# Fitting an antibody to a SpoVT-AbrB domain

How does an antibody grip a surface where charged and greasy side chains alternate? The target, a SpoVT-AbrB domain-containing protein from the DPANN group, poses this problem with a loop and strand rich in glutamate and leucine, next to a short helix. Covering either kind of side chain displaces water, and the binder must offer something in return.

Target sequence: MSYESLESLECLLAISDDKGRVVIPSNIRKPLDIVSGSFVELTYLKVENRNEQAQLLPLKESNHLDTQGRFQTSSNTRKYLGLKKGAYFVAVVKKYV

Starting heavy and light variable domains: VH: QVQLQESGPGLVAPSQSLSITCTVSGFSLTSYHVNWVRQPPGKGLEWLGMITKKGKLSYNSALKSRLSISKDNSKSQVFLKMNSLHTDDTARYYCARSKNYYLAYWGQGTTLTVSS VL: DIVLTQSPASLSASVGETVTITCRASGNINLLLAWYQQKQGKSPQLLVYSAFRLADGVPSRFSGSGSGTQYSLKINSLQPEDFGSYYCQHYGGSPSTFGGGTKLEIK

All structures and effects on binding here come from computation rather than experiment. Residues are numbered sequentially along each chain, and each step is compared with the parent, the best design so far.

## Step 1: light Ser94Asp

Problem: Explain whether light Ser94Asp gains or loses predicted affinity.

Solution: Neither; predicted affinity is about the same. Neither serine nor aspartate touches the target steadily from this spot in CDR-L3, so the new charge has no evident partner. The parent stays.

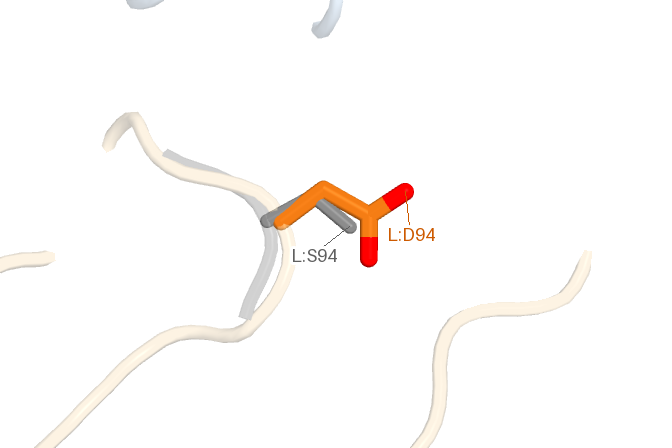
Light Ser94Asp, with no target residue near enough to draw; close-ups show old side chains gray, new ones orange and target residues blue. The close-ups each come from a single predicted structure, whose polar contacts are dashed; a bond that most other predictions lack is treated as absent in the text.

## Step 2: light Leu31Phe/Phe52Ser

Problem: Does light Leu31Phe/Phe52Ser reduce predicted affinity?

Solution: Yes, sharply. In the parent, light Leu31 (CDR-L1) rests against target Cys11 and Leu12, while light Phe52 (CDR-L2) grazes target Glu10. The variant has no reliable modelled placement and is dropped. Either the added ring or the lost one could be responsible.

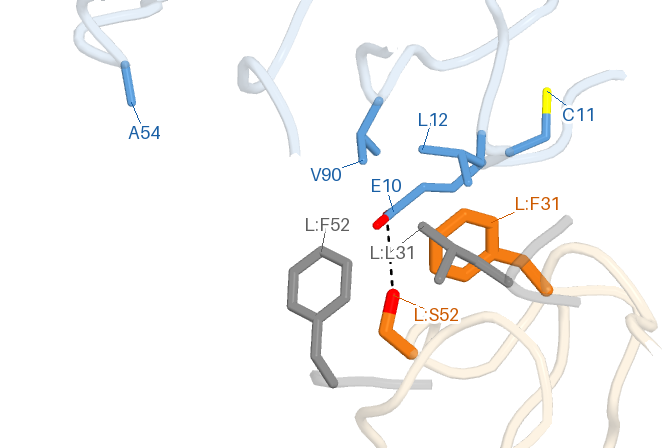
Light Leu31Phe/Phe52Ser near target Glu10, Cys11 and Leu12.

## Step 3: light Arg53Pro

Problem: Which way does predicted affinity move with light Arg53Pro?

Solution: Steeply downward. Light Arg53 (CDR-L2) lies against target Glu10 and forms a salt bridge with it. Proline removes the charge and constrains the backbone, and either could explain why the complex becomes uncertain. Arginine stays.

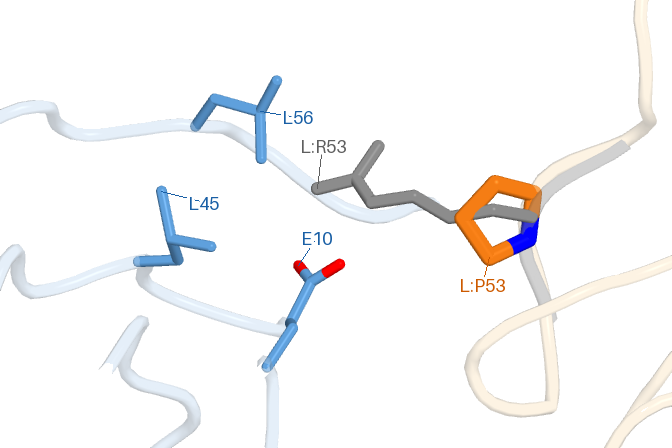
Light Arg53Pro, overlaid on the parent's pose, near target Glu10 and Leu45.

## Step 4: heavy Ser31Ala

Problem: Is heavy Ser31Ala predicted to be a stronger binder?

Solution: No, it is expected to bind about as well. This CDR-H1 serine has no steady contact, and alanine only brushes target Glu4, so the hydroxyl seems dispensable. The parent stays.

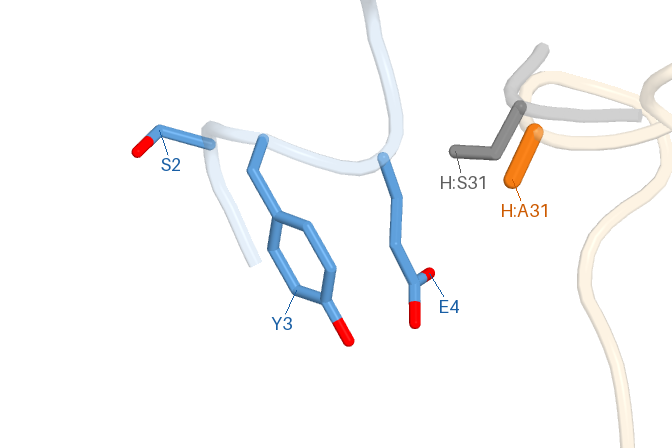
Heavy Ser31Ala near target Ser2, Tyr3 and Glu4.

## Step 5: heavy Tyr101His/light Leu33Ile

Problem: Is heavy Tyr101His/light Leu33Ile expected to bind worse?

Solution: Yes, the prediction is much worse. Heavy Tyr101 (CDR-H3) covers target Glu7, Leu9 and Pro31, and hydrogen-bonds to Glu7 and the Pro31 backbone. Light Leu33 has no steady target contact. Smaller, more polar histidine may suit this patch poorly, but the variant cannot be placed confidently and the two changes cannot be separated. Both are dropped.

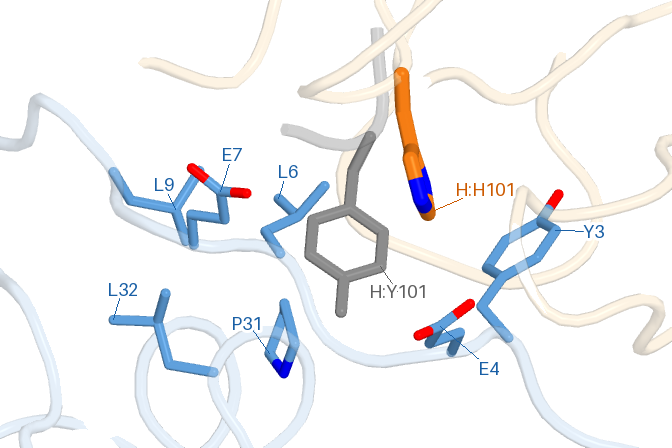
Heavy Tyr101His near target Glu7, Leu9 and Pro31.

## Step 6: light Gly93Asn

Problem: Explain whether light Gly93Asn gains or loses predicted affinity.

Solution: It loses predicted affinity. Light Gly93 (CDR-L3) just reaches target Asn27, and with asparagine the binding pose is uncertain. Perhaps a side chain crowds this approach, or the loop needs glycine's flexibility. Glycine stays.

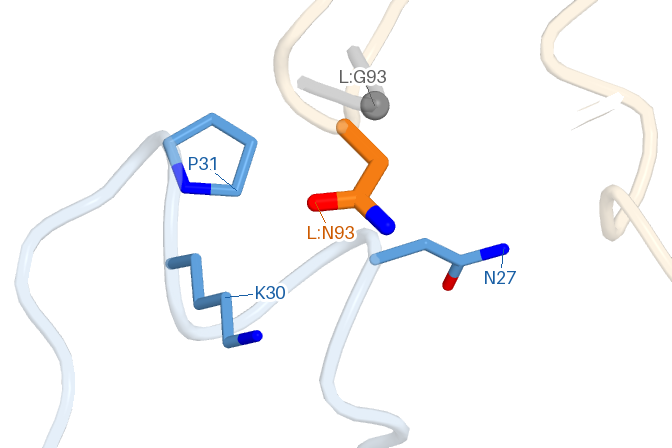
Light Gly93Asn near target Asn27, Lys30 and Pro31.

## Step 7: heavy Tyr101Phe

Problem: Does heavy Tyr101Phe reduce predicted affinity?

Solution: No, it raises it in the model. Removing the hydroxyl sacrifices both hydrogen bonds, yet the ring still covers target Glu7, Leu9 and Pro31. Those bonds may not have repaid the cost of stripping water from the hydroxyl in a largely nonpolar patch. This variant becomes the parent.

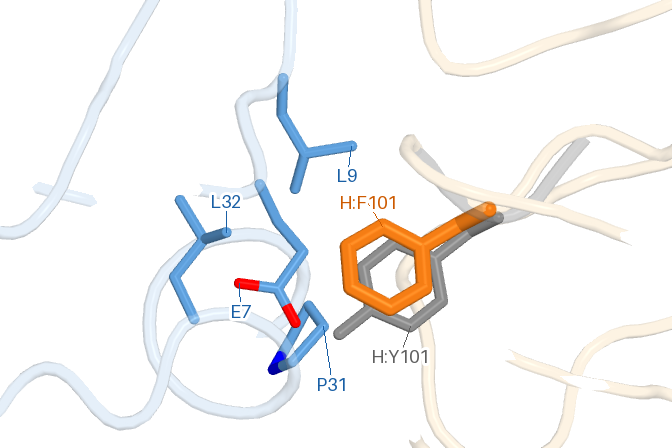
Heavy Tyr101Phe among target Glu7, Leu9, Pro31 and Leu32.

## Step 8: light Leu32Pro

Problem: Which way does predicted affinity move with light Leu32Pro?

Solution: Upward. Leucine in this CDR-L1 position meets target Leu9, Cys11 and Asn27, whereas proline meets Leu9 and Ile28. Light His90 replaces light Asn30 as a hydrogen-bond partner of target Asn27. Light Leu31 also gains contact with target Glu10, and heavy Lys56 with target Asp33. A more compact side chain may let the surfaces settle together. Proline is carried forward.

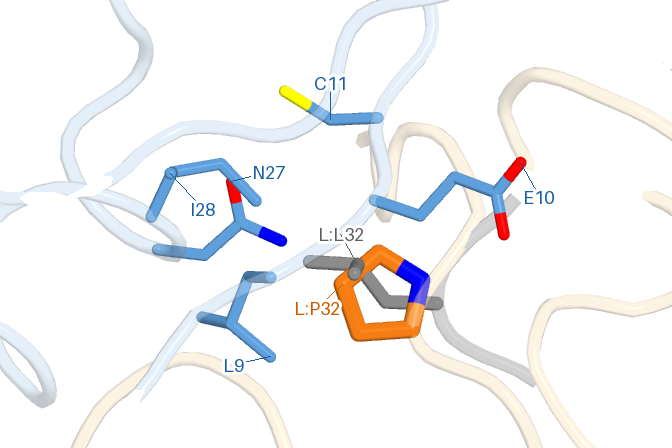
Light Leu32Pro near target Leu9, Cys11, Asn27 and Ile28.

## Step 9: heavy Lys53His/light Ser94Asp

Problem: Is heavy Lys53His/light Ser94Asp predicted to be a stronger binder?

Solution: Yes, the model rates it stronger. Heavy Lys53 (CDR-H2) forms a salt bridge with target Glu7 and a hydrogen bond to the target Ser5 backbone. Histidine hydrogen-bonds to Glu7, and heavy Lys99 takes over at Ser5. Heavy His33 lets go of Glu7, and heavy Asn100 loses a hydrogen bond to target Ser8.

Light Asp94 now lies against target Lys30, an opposite charge. It was neutral alone in step 1, but the parent has since changed, so neither change can claim the gain. Both are kept.

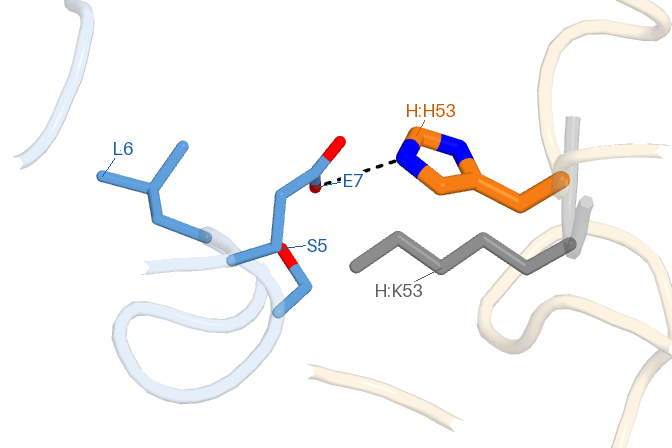
Heavy Lys53His near target Ser5, Leu6 and Glu7.

## Step 10: light Pro32Gly

Problem: Is light Pro32Gly expected to bind worse?

Solution: Yes, far worse in the prediction, with no dependable pose. Glycine has no side chain to offer target Leu9 and Ile28, and it may loosen the loop. Shrinking this residue apparently has a limit, and proline stays.

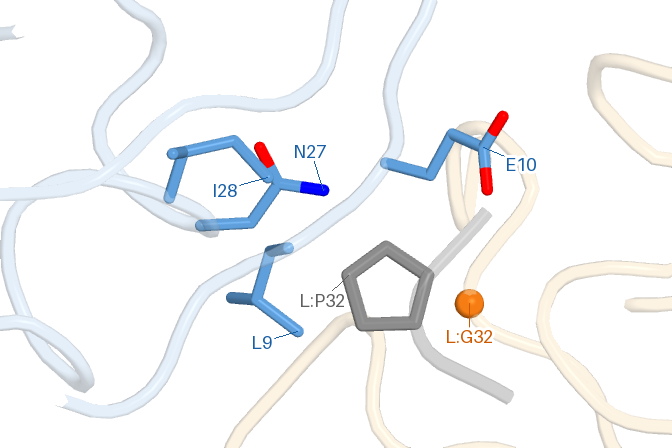
Light Pro32Gly near target Leu9 and Ile28.

## Step 11: light Arg53Ala

Problem: Explain whether light Arg53Ala gains or loses predicted affinity.

Solution: It loses a great deal in the model. Alanine gives up both the salt bridge and the packing with target Glu10. Elsewhere, heavy His33 regains its bond to target Glu7, while heavy Lys99 loses target Ser5. Alanine lacks proline's backbone constraint, so steps 3 and 11 together suggest that the arginine side chain itself matters. It stays.

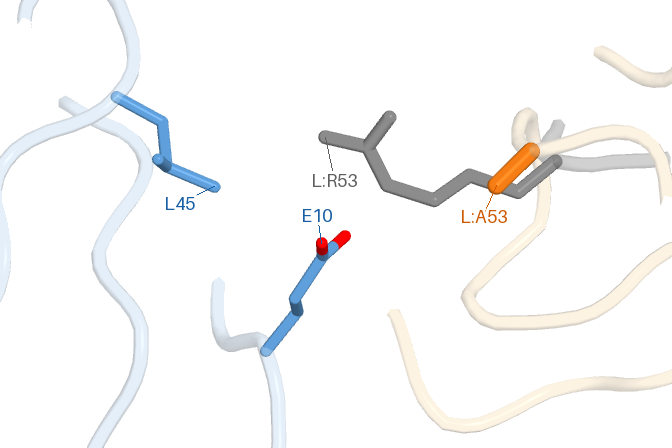
Light Arg53Ala near target Glu10 and Leu45.

## Step 12: heavy Phe101Tyr/light Pro32Leu

Problem: Does heavy Phe101Tyr/light Pro32Leu reduce predicted affinity?

Solution: Yes, greatly. Both starting residues recover their old contacts, including tyrosine's two hydrogen bonds. However, the ring no longer meets target Leu32, and light Leu32 leaves target Ile28. Light Ile29 and His90 lose hydrogen bonds to target Asn27, as does heavy Lys99 to target Ser5. The result agrees with steps 7 and 8, and the parent stays.

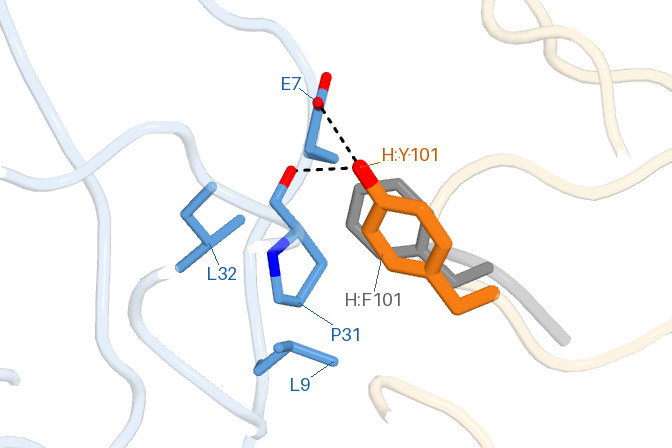
Heavy Phe101Tyr near target Glu7, Leu9, Pro31 and Leu32.

## Step 13: heavy Asn100Tyr

Problem: Which way does predicted affinity move with heavy Asn100Tyr?

Solution: Far downward. Heavy Asn100 (CDR-H3) sits against target Ser8 and hydrogen-bonds to its backbone. Tyrosine only skims the target between Glu4 and Leu9. Its neighbors suffer too: heavy Lys99 loses target Ser5, and heavy Phe101 loses target Glu7. The ring is probably too bulky here, and asparagine stays.

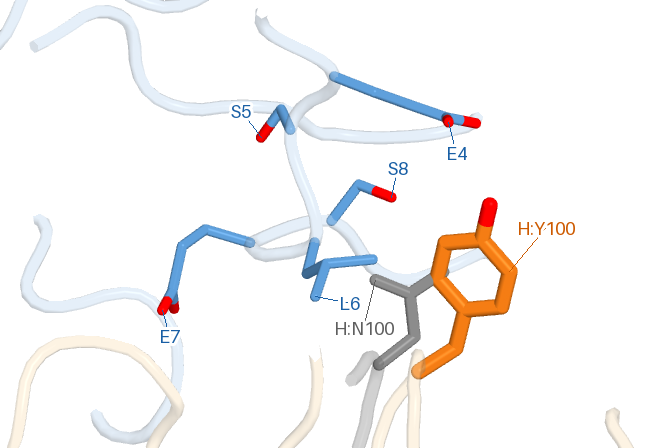
Heavy Asn100Tyr beside target Glu4 through Ser8.

## Step 14: heavy Phe101Thr/light Leu31Phe

Problem: Is heavy Phe101Thr/light Leu31Phe predicted to be a stronger binder?

Solution: No, it is predicted to be much weaker, and its placement is unreliable. Threonine is probably too short to replace the ring over target Glu7, Leu9, Pro31 and Leu32. Phenylalanine may crowd light Leu31's seat among target Glu10, Cys11, Leu12 and Val90. As in step 2, light Leu31Phe has company, so blame is unresolved. Both changes are dropped.

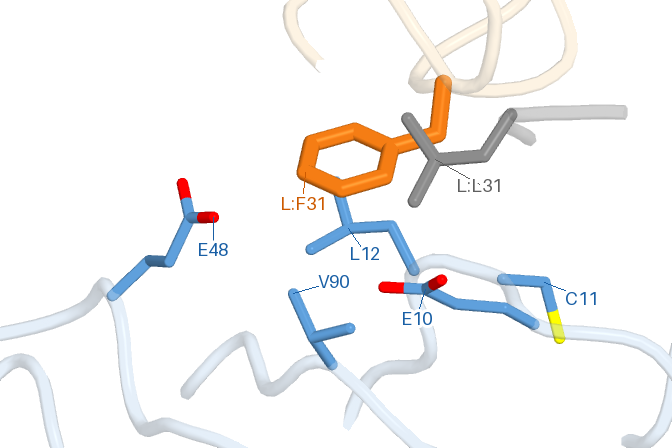
Light Leu31Phe near target Glu10, Cys11, Leu12 and Val90.

## Step 15: light Ser50Ile

Problem: Is light Ser50Ile expected to bind worse?

Solution: Yes, the predicted loss is large. Light Ser50 (CDR-L2) touches target Glu10 and hydrogen-bonds to it. Isoleucine yields no trustworthy pose, plausibly because it puts greasy bulk where the carboxylate needs a polar partner. Serine stays.

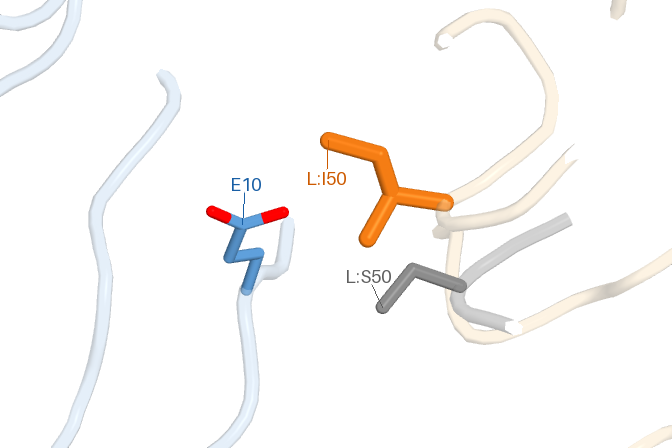
Light Ser50Ile beside target Glu10.

## Step 16: light Pro32Val

Problem: Explain whether light Pro32Val gains or loses predicted affinity.

Solution: It gains predicted affinity. Proline's packing against target Leu9 and Ile28 gives way to glancing contacts with those two and with Glu10, Cys11 and Asn27. Light Asn30 gains a hydrogen bond to the target Leu12 backbone and contact with target Pro25. Light His90 trades its hydrogen bond to target Asn27 for packing, and light Leu31 leaves target Val90.

Valine's own contacts do not explain the gain. Like proline, it is between glycine and leucine in size, which may help its neighbors fit. It is kept.

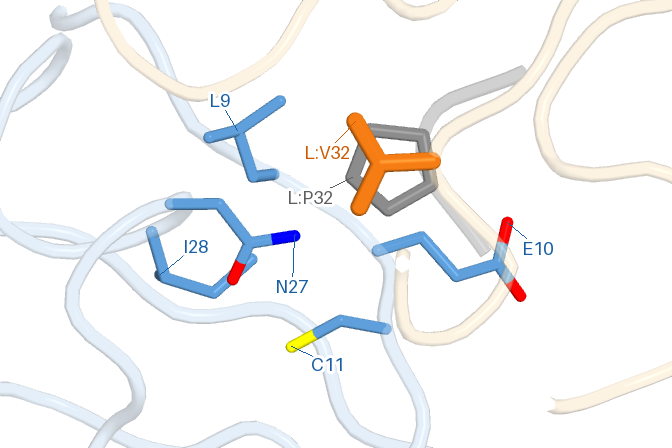
Light Pro32Val near target Leu9, Glu10, Cys11, Asn27 and Ile28.

## The resulting design

The best design carries heavy Lys53His/Tyr101Phe and light Leu32Val/Ser94Asp. It is predicted to bind far better than the start, with a confidently modelled interface.

Final sequences: VH: QVQLQESGPGLVAPSQSLSITCTVSGFSLTSYHVNWVRQPPGKGLEWLGMITHKGKLSYNSALKSRLSISKDNSKSQVFLKMNSLHTDDTARYYCARSKNFYLAYWGQGTTLTVSS VL: DIVLTQSPASLSASVGETVTITCRASGNINLVLAWYQQKQGKSPQLLVYSAFRLADGVPSRFSGSGSGTQYSLKINSLQPEDFGSYYCQHYGGDPSTFGGGTKLEIK

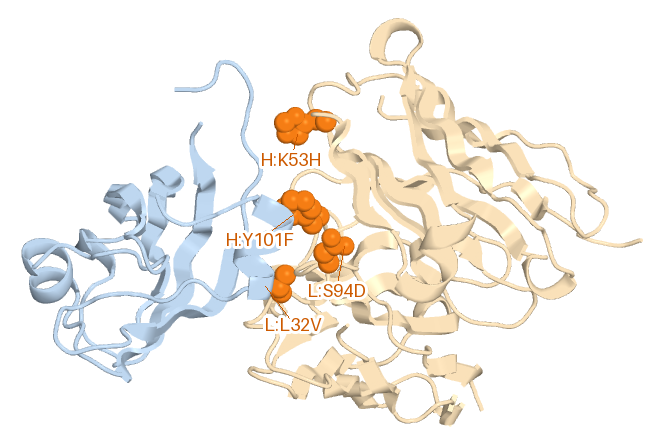
The final complex, with the target pale blue, the binder pale orange and side chains that differ from the start as orange spheres.

## What this target wants

At target Glu10, the predictions favor two polar partners: a long cation at light 53 and a small hydrogen-bond donor at light 50. Over target Leu9, Pro31 and Leu32, they favor a nonpolar ring at heavy 101, with phenylalanine ahead of tyrosine. Light 32 does best with a compact nonpolar residue, valine or else proline.

The preferred model also keeps heavy Asn100 on the target Ser8 backbone, light Leu31 against target Cys11 and Leu12, and light Gly93 making a backbone hydrogen bond with target Asn27. Heavy His53 bonds to target Glu7, though its separate contribution is unknown. Heavy Lys56 with target Asp33, light Asn30 with target Leu12, and light Tyr91 with target Leu9 also support the interface but are never varied.

The predictions argue against removing the charge at light 53, stripping light 32 to glycine, or adding bulk at light 50, light 93 or heavy 100. Phenylalanine at light 31 is suspect, though never tried alone.